The target was the bacterial large ribosomal subunit protein uL18.

Target sequence: MSQLPTTKTSTKSELRTRRHARVRSRINGTPERPRLAFSKSNRFVSAQLIDDVAGRTLVAAHGRAEKGAKKQVSLSVQAAAVGKEIAQKAKTAGIKTVVFDRAGFSYEGQVKALADAAREGGLAF

Starting nanobody, numbered sequentially rather than by an antibody scheme: DVQLVESGGGLVQAGGSLGLSCAASGTDIEYVVMGWYRQAPGKQREMVATSYTEDFKKYADSAKGRFTISRDNAKNTVYLQMNSLKPEDTAVYYCNYKDDSADDGDENYWGQGTQVTVSS

Modelled complex:
Amino acid sequence: MSQLPTTKTSTKSELRTRRHARVRSRINGTPERPRLAFSKSNRFVSAQLIDDVAGRTLVAAHGRAEKGAKKQVSLSVQAAAVGKEIAQKAKTAGIKTVVFDRAGFSYEGQVKALADAAREGGLAF
Amino acid sequence: DVQLVESGGGLVQAGGSLGLSCAASGTDIEYVVMGWYRQAPGKQREMVATSYTEDFKKYADSAKGRFTISRDNAKNTVYLQMNSLKPEDTAVYYCNYKDDSADDGDENYWGQGTQVTVSS
């Protein structure tokens, strides 16, 4: 029932459009080509490689607040470091190709820094 | 206040080299993104090189293999070594400081620029 619009709505076209947008915005990672997911808070950047088929994270990297650090680096510096770390972990895990999940972020700033660093570290996407 | 002072610009023949320096004050460059941009007359300012860390740097395609960005955190200075210069590299070169730390808000500062002129 819920897999298709079953009831009368005066807006079938709108429901179809909404479903297409949700489907198009949903990126599926596989073990061979996992999803590179970007996350950001006010203070930290992180990334994961996710196998959506198995529902598990294959590798992850988090922007630091390492014990003993004098000061937190800017978010773009963190993003570059996280991108490098995720690529190194991916290499160790035998992962070469990913699907980049921008999650609605523009390809600028921290997102770009992370993506560029991951590519330079050897990830294809 | 963050201040960036560029130096090292000048006139050089094609094929020559120049080293640019950018001395920063009012901040520690260790924690932020530093870069070099350039602007030729009538053109938009464009990125030349960006240093995120000492080990991670990005270059414009036009600069790869010829230009090197580096930093000396102890001297709070960022450098641009430019080799194999071409007339197309003629521009005003600007040092750039970017800090997008959430605690401090976004900061974006520019130096006054230094002219580089490459003659045939």
């Amino acid at each position: 029932m819920s897999q298709l619009p079953t009831t009368k709505t005066s807006t079938k076209s709108e429901l179809r459009t909404r479903r297409h947008a949700r489907v198009r915005s949903r990126i599926n990672g596989t073990p061979e080509r996992p999803r590179l997911a970007f996350s950001k808070s006010n203070r930290f950047v992180s990334a994961q490689l996710i196998d959506d088929v198995a529902g598990r994270t294959l590798v992850a990297a988090h922007g630091r607040a390492e014990k003993g650090a004098k000061k937190q680096v800017s978010l773009s510096v963190q993003a570059a470091a996280v991108g490098k770390e995720i690529a190194q972990k991916a290499k160790t895990a035998g992962i070469k190709t990913v699907v980049f999940d921008r999650a609605g972020f523009s390809y600028e700033g921290q997102v770009k820094a992370l993506a560029d660093a991951a590519r330079e570290g050897g990830l294809a996407f | 206040d963050v201040q960036l002072v560029e130096s090292g610009g000048g006139l050089v023949q094609a094929g020559g080299s120049l080293g640019l320096s950018c001395a920063a004050s009012g901040t520690d460059i260790e924690y932020v993104v530093m870069g070099w941009y350039r602007q030729a007359p009538g053109k938009q300012r464009e990125m030349v090189a960006t240093s995120y860390t000492e080990d991670f740097k990005k270059y414009a395609d036009s600069a790869k293999g010829r230009f090197t960005i580096s930093r000396d955190n102890a001297k709070n200075t960022v450098y641009l070594q430019m080799n194999s210069l071409k007339p197309e590299d003629t521009a005003v070169y600007y040092c750039n400081y970017k800090d997008d730390s959430a605690d401090d808000g976004d900061e974006n500062y520019w130096g006054q620029g230094t002219q580089v002129t490459v003659s045939s």

All structures and binding effects here were model predictions, and experiments might show something different.

Trial 1 made two binder mutations, V33L in CDR1 and A102S in CDR3. V33 lay against target S76, while A102 had no lasting contact. With both in place, predicted affinity fell. The model could not place the variant reliably. Leucine may have been too large beside S76, but neither mutation was tested alone. The starting sequence remained the working design.

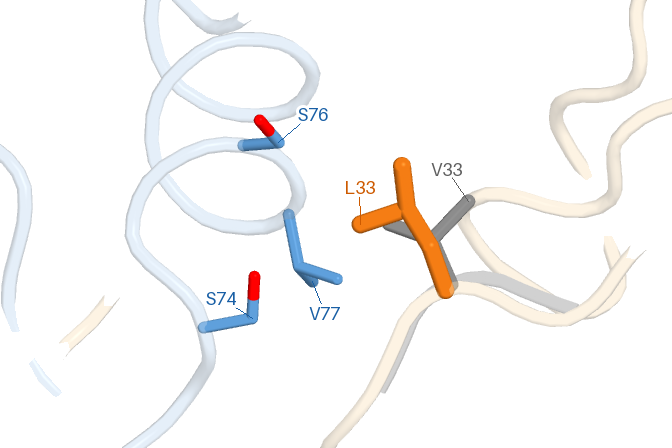
V33L beside target S74, S76 and V77, with the old side chain gray, the new one orange and target residues blue. Dashes in these pictures mark polar contacts in a single prediction; the description keeps to bonds found in a majority of the models.

Trial 2 made K58Y in CDR2, where the lysine rested on target D116. Predicted binding stayed about level. The tyrosine also rested on D116, and binder Y52 gained a hydrogen bond to that residue while losing touch with target S76. A positive charge at 58 therefore seemed dispensable, but with no clear gain the lysine stayed.

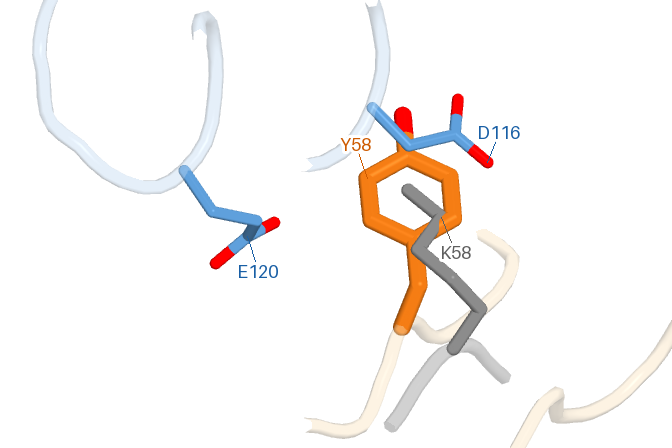
K58Y with target D116 and E120.

Trial 3 combined D28T in CDR1 with F56Y in CDR2. D28 had no regular partner, and F56 lay across target A80, D116, A117 and E120. By the model's reckoning, this variant bound more strongly than the working design. Y56 kept all those contacts except D116 and added a hydrogen bond to E120, while T28 reached target K71. Elsewhere, binder Y31 gained target E66 and A69, and binder D99 formed a salt bridge with K71. Tyrosine plausibly suited a patch where alanines bordered an acid, offering both a ring and a hydroxyl, though either mutation could have supplied the gain. Both entered the working design.

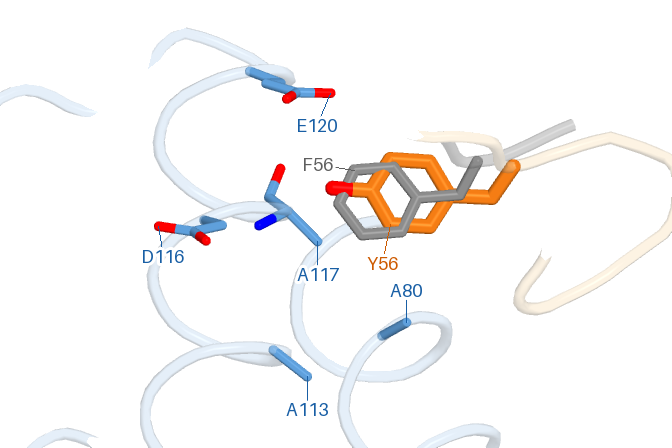
F56Y with target A80, D116, A117 and E120.

Trial 4 paired D55Y in CDR2 with D100E in CDR3. D55 only grazed target K84. D100 hydrogen-bonded to target S74, S76 and Q110 and to the backbone of L75 and S76. Against the working design, the variant was predicted to bind far more weakly. No dependable complex emerged, and the pair was dropped. Glutamate kept the charge but added a carbon, which may have misaligned that network. The bulky Y55 could also have contributed.

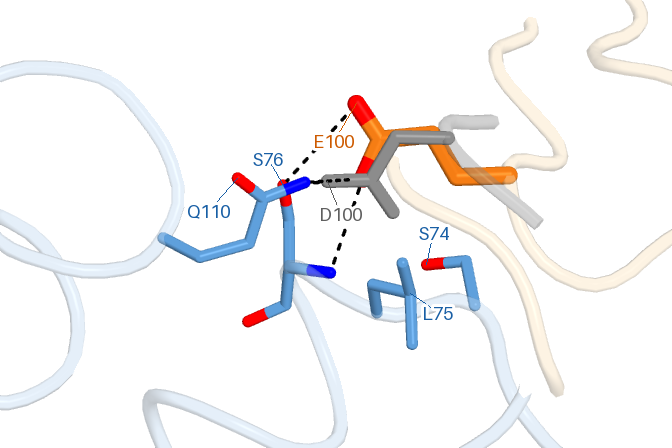
D100E with target S74, L75, S76 and Q110.

Trial 5 introduced V33S and, in CDR2, T53G. V33 now only brushed target S74, S76 and V77, and T53 brushed V77. The computed result was a loss of binding. The smaller residues kept those faint contacts, but binder T28 lost target K71. The local contacts explained little, although removing two branched side chains may have loosened the loops. Neither mutation was kept.

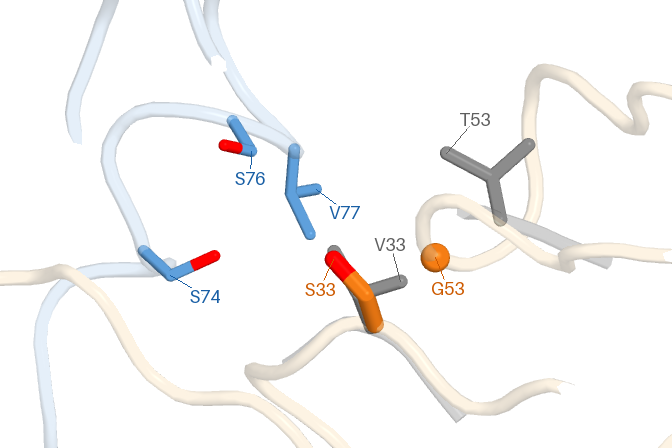
V33S and T53G with target S74, S76 and V77.

Trial 6 made Y56H and D100Q, replacing the ring that covered target A80, A117 and E120 and the aspartate bonded around target S76. With these in the binder, predicted affinity fell sharply. The binding arrangement became uncertain. Histidine offered a smaller ring and glutamine a longer, neutral side chain, so either might have disrupted its site. Both were discarded.

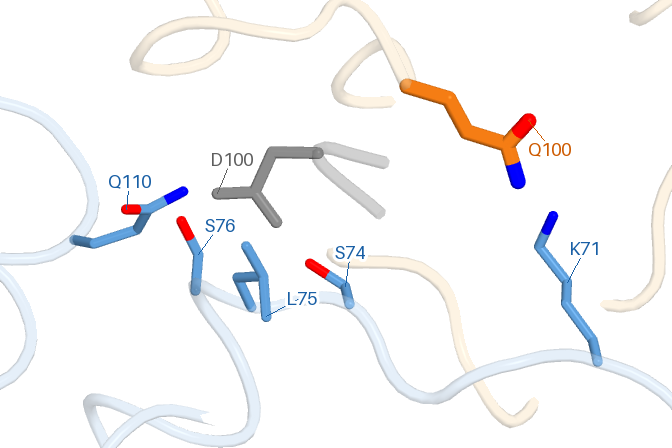
D100Q, overlaid on the earlier pose, with target S74, L75, S76 and Q110.

Trial 7 combined Y31F in CDR1 with T53R. Y31 touched target E66, A69 and V73 and shared a backbone hydrogen bond with S74, while T53 skimmed target V77. Predicted binding dropped steeply, and no convincing complex was found. Phenylalanine could in principle have kept the backbone bond, so the lost hydroxyl, or an arginine brought near target K84, seemed likelier causes. The trial could not separate them, and the working design stood.

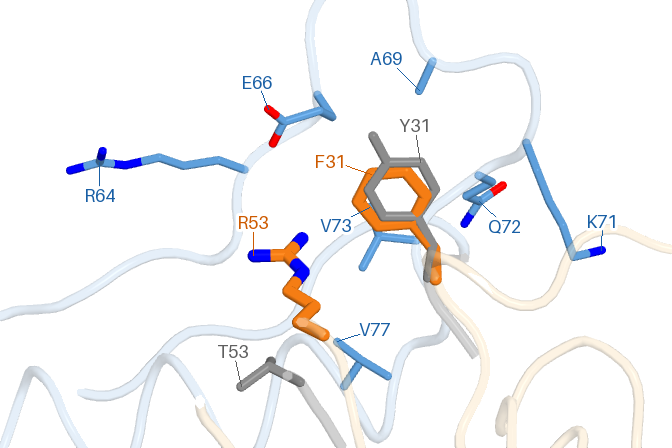
Y31F and T53R, overlaid on the earlier pose, with target E66, A69, V73 and V77.

Trial 8 made Y56P and D100Y, again altering the residues that hydrogen-bonded to target E120 and around target S76. By the model's estimate, this was a much weaker binder. It had no reliable placement and was set aside. Proline removed the aromatic ring and constrained the backbone, while tyrosine probably crowded a site that fitted a small carboxylate.

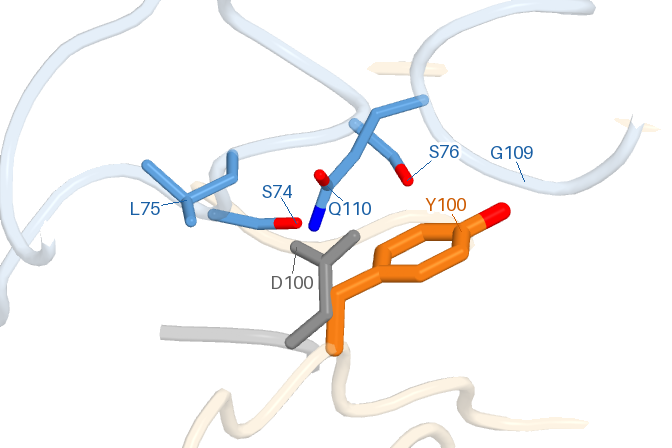
D100Y, overlaid on the earlier pose, with target S74, L75, S76 and Q110.

Trial 9 paired Y52F in CDR2 with D100E. Y52 sat on target A80 and A113, and D100 held its polar network. Compared with the working design, the variant was expected to bind far less well. The model settled on no clear complex, and neither mutation was retained. Phenylalanine should still have suited two alanines, so suspicion fell on the glutamate shared with trial 4, without clearing Y52F.

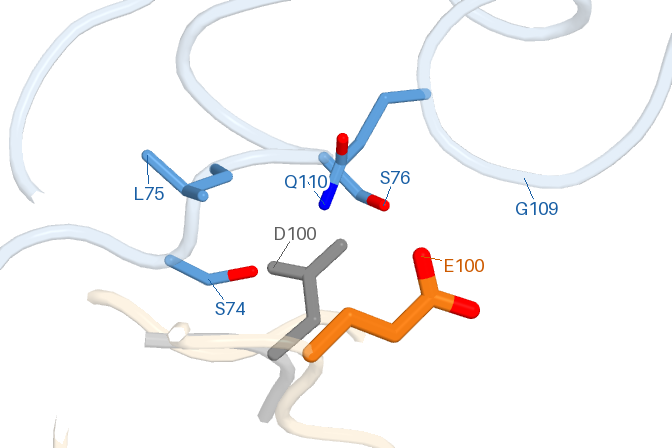
D100E, overlaid on the earlier pose, with target S74, L75, S76 and Q110.

Trial 10 made D55G alone, at the residue that just reached target K84. The computed consequence was a large loss of binding. The variant could not be positioned reliably, which so slight a contact did not explain. Glycine may have made CDR2 too flexible to present Y52 and Y56 properly. D55 stayed.

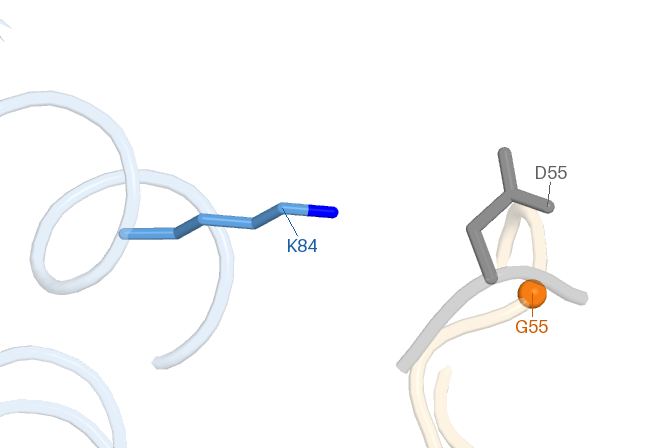
D55G, overlaid on the earlier pose, with target K84.

Trial 11 isolated D100Q, at the aspartate bonded to target S74, L75, S76 and Q110. With this one mutation, predicted affinity plunged. No trustworthy complex remained, so D100Q would have sufficed to explain trial 6. A short carboxylate could accept hydrogen bonds from several closely spaced groups, and a longer, neutral amide apparently could not match it. D100 was retained.

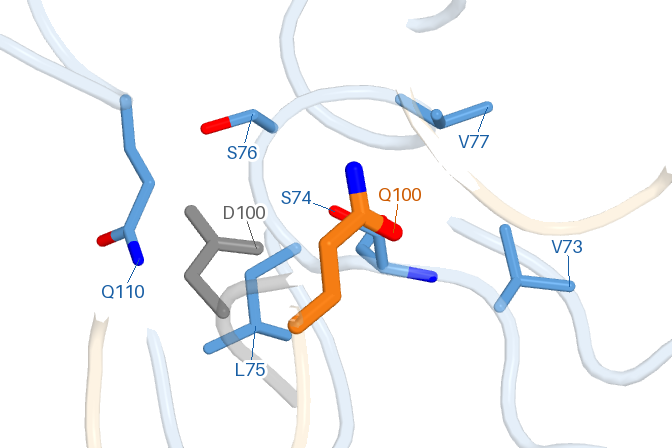
D100Q, overlaid on the earlier pose, with target S74, L75, S76 and Q110.

Trial 12 made T53F, where threonine had only fleeting contact with target V77. Predicted binding rose. The phenylalanine settled against target A80, A81 and K84. The small alanines probably left room on the helix for a flat hydrophobic ring, with the lysine's carbon chain extending the surface. Glycine and arginine, tried here in paired mutations, had offered no such ring. F53 joined the working design.

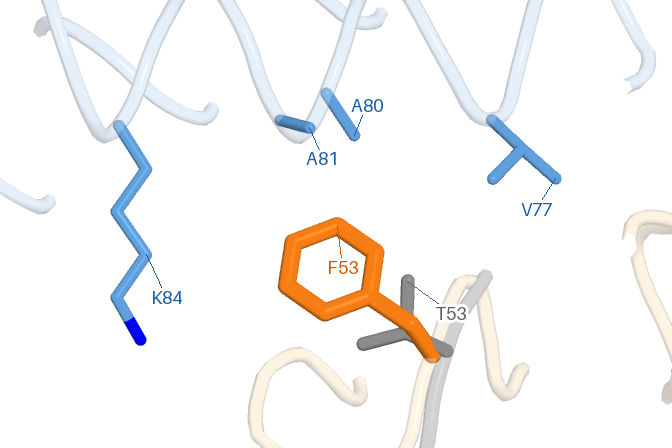
T53F with target V77, A80, A81 and K84.

Trial 13 isolated Y56H. The tyrosine covered target A80, A117 and E120, and now hydrogen-bonded to both E120 and the A117 backbone. The model rated the variant a far weaker binder than the working design. Its placement was unresolved. Histidine was probably too short and polar to cover the alanines and reach those partners. The starting phenylalanine had supported a complex without a hydroxyl, suggesting that the larger hydrophobic ring mattered most. Y56 stayed.

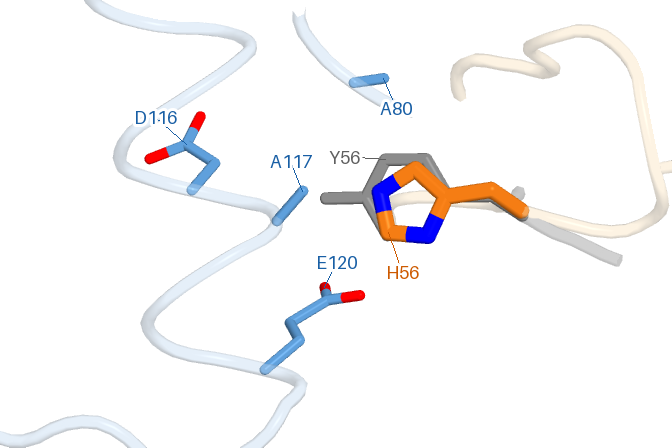
Y56H with target A80, A117 and E120.

Trial 14 made Y52D, replacing a ring that lay on target S76, A80 and A113. Relative to the working design, the variant was predicted to bind much more weakly. It gave no credible complex and was rejected. Aspartate likely left the alanines uncovered and put a charge where little could compensate it.

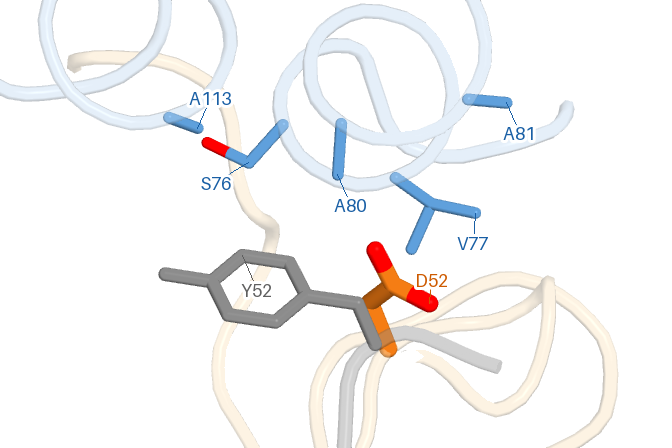
Y52D, overlaid on the earlier pose, with target S76, A80 and A113.

Trial 15 combined D55N with A102M. By now D55 made a backbone hydrogen bond to target K84, and A102 touched target N42. The pair made little difference to computed binding. N55 preserved the bond, whereas M102 found no stable partner. Position 55 thus seemed not to need a charge, and asparagine may have maintained a loop shape that glycine could not. The working design was unchanged.

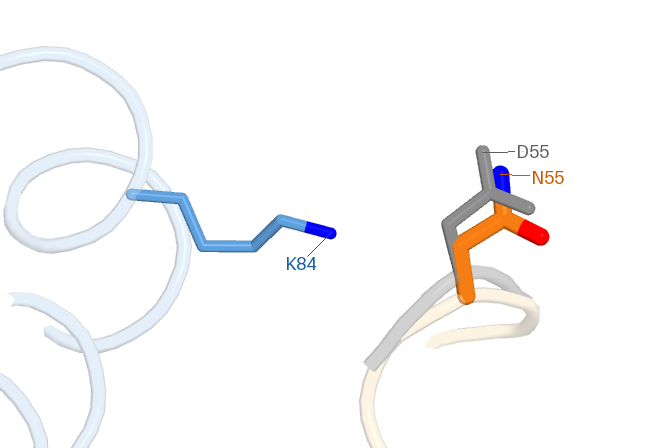
D55N with target K84.

Trial 16 paired V33A with D100E. V33 lay at the fringe of target S74, S76 and V77, and D100 still bonded to S74, L75, S76 and Q110. With these mutations, predicted affinity fell a long way. A33 kept the marginal contacts. E100 still bonded to S76 and to the backbone of L75 and S76, but lost S74 and Q110. Binder T28 also lost target K71, and two salt bridges disappeared, from binder K58 to target D116 and binder D99 to K71. This fitted the idea that glutamate was too long for the full network, although V33A may have shared the blame. Both were dropped.

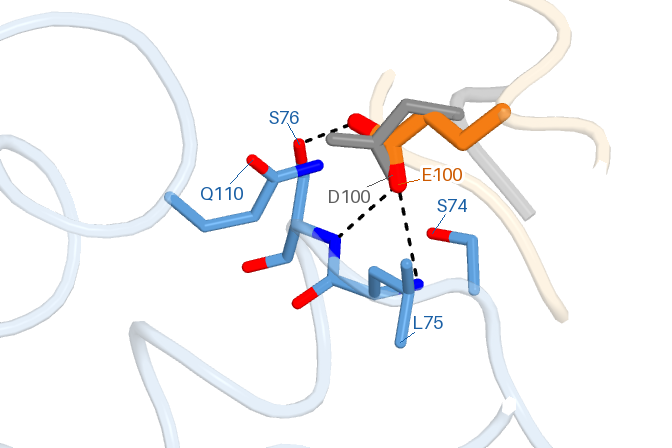
D100E with target S74, L75, S76 and Q110.

Trial 17 made K57A in CDR2 and D99N in CDR3. K57 had no persistent contact, while D99 formed a salt bridge with target K71. Predicted binding improved. A57 only grazed target E120, and N99 only grazed target K71 and S74. However, binder A102 and D103 gained backbone hydrogen bonds to target Q72, and binder K58 packed against target D116. Giving up the salt bridge may have let CDR3 settle differently, though neither mutation could be credited alone. Both were carried forward.

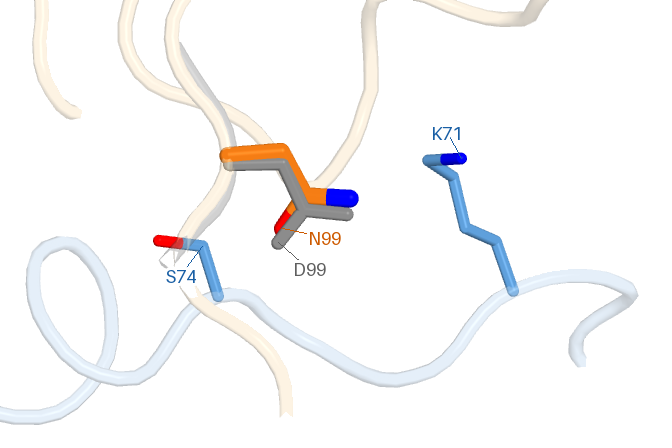
D99N with target K71 and S74.

That variant was the best overall, carrying D28T, T53F, F56Y, K57A and D99N. It was predicted to bind far better than the starting nanobody, with a confidently modelled interface.

Final sequence: DVQLVESGGGLVQAGGSLGLSCAASGTTIEYVVMGWYRQAPGKQREMVATSYFEDYAKYADSAKGRFTISRDNAKNTVYLQMNSLKPEDTAVYYCNYKNDSADDGDENYWGQGTQVTVSS

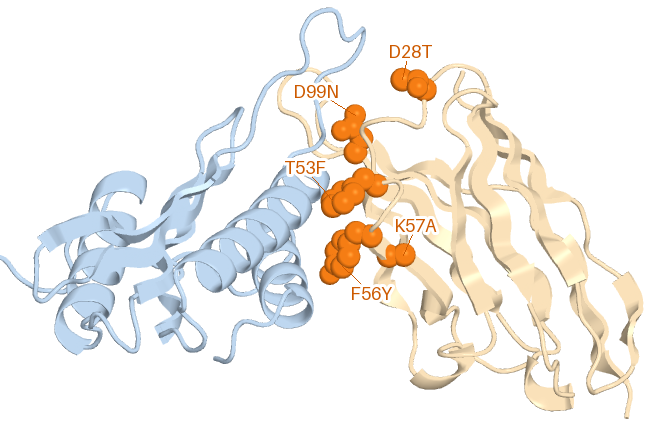
The final complex, with the target pale blue, the binder pale orange and side chains that differ from the start as orange spheres.

The predictions favored a binder that covered the target's alanine-rich helical surface with large aromatic rings: Y52 on A80 and A113, F53 on A80, A81 and K84, and Y56 on A80, K84, A117 and E120. In the final complex, the hydrogen bond from Y56 went to the A117 backbone. They also favored aspartate at binder position 100, bonded to target S74, L75, S76 and Q110, since every variant that replaced it fared far worse.

Around that core, binder Y31 lay along the target loop from E66 to S74, with its backbone bonded to S74. Target K71 was met by binder T28, V32, Y97 and D104, and binder D103 paired with target R43, so acids in CDR3 appeared to suit these basic residues, although one at 99 was not required. Binder position 58 tolerated tyrosine, and 55 and 102 together tolerated asparagine and methionine.

The predictions argued against lengthening or neutralizing binder D100, shrinking the rings at 52 or 56 to polar residues, and placing glycine at 55. More tentatively, because they were changed only in pairs, V33 and Y31 seemed best left alone.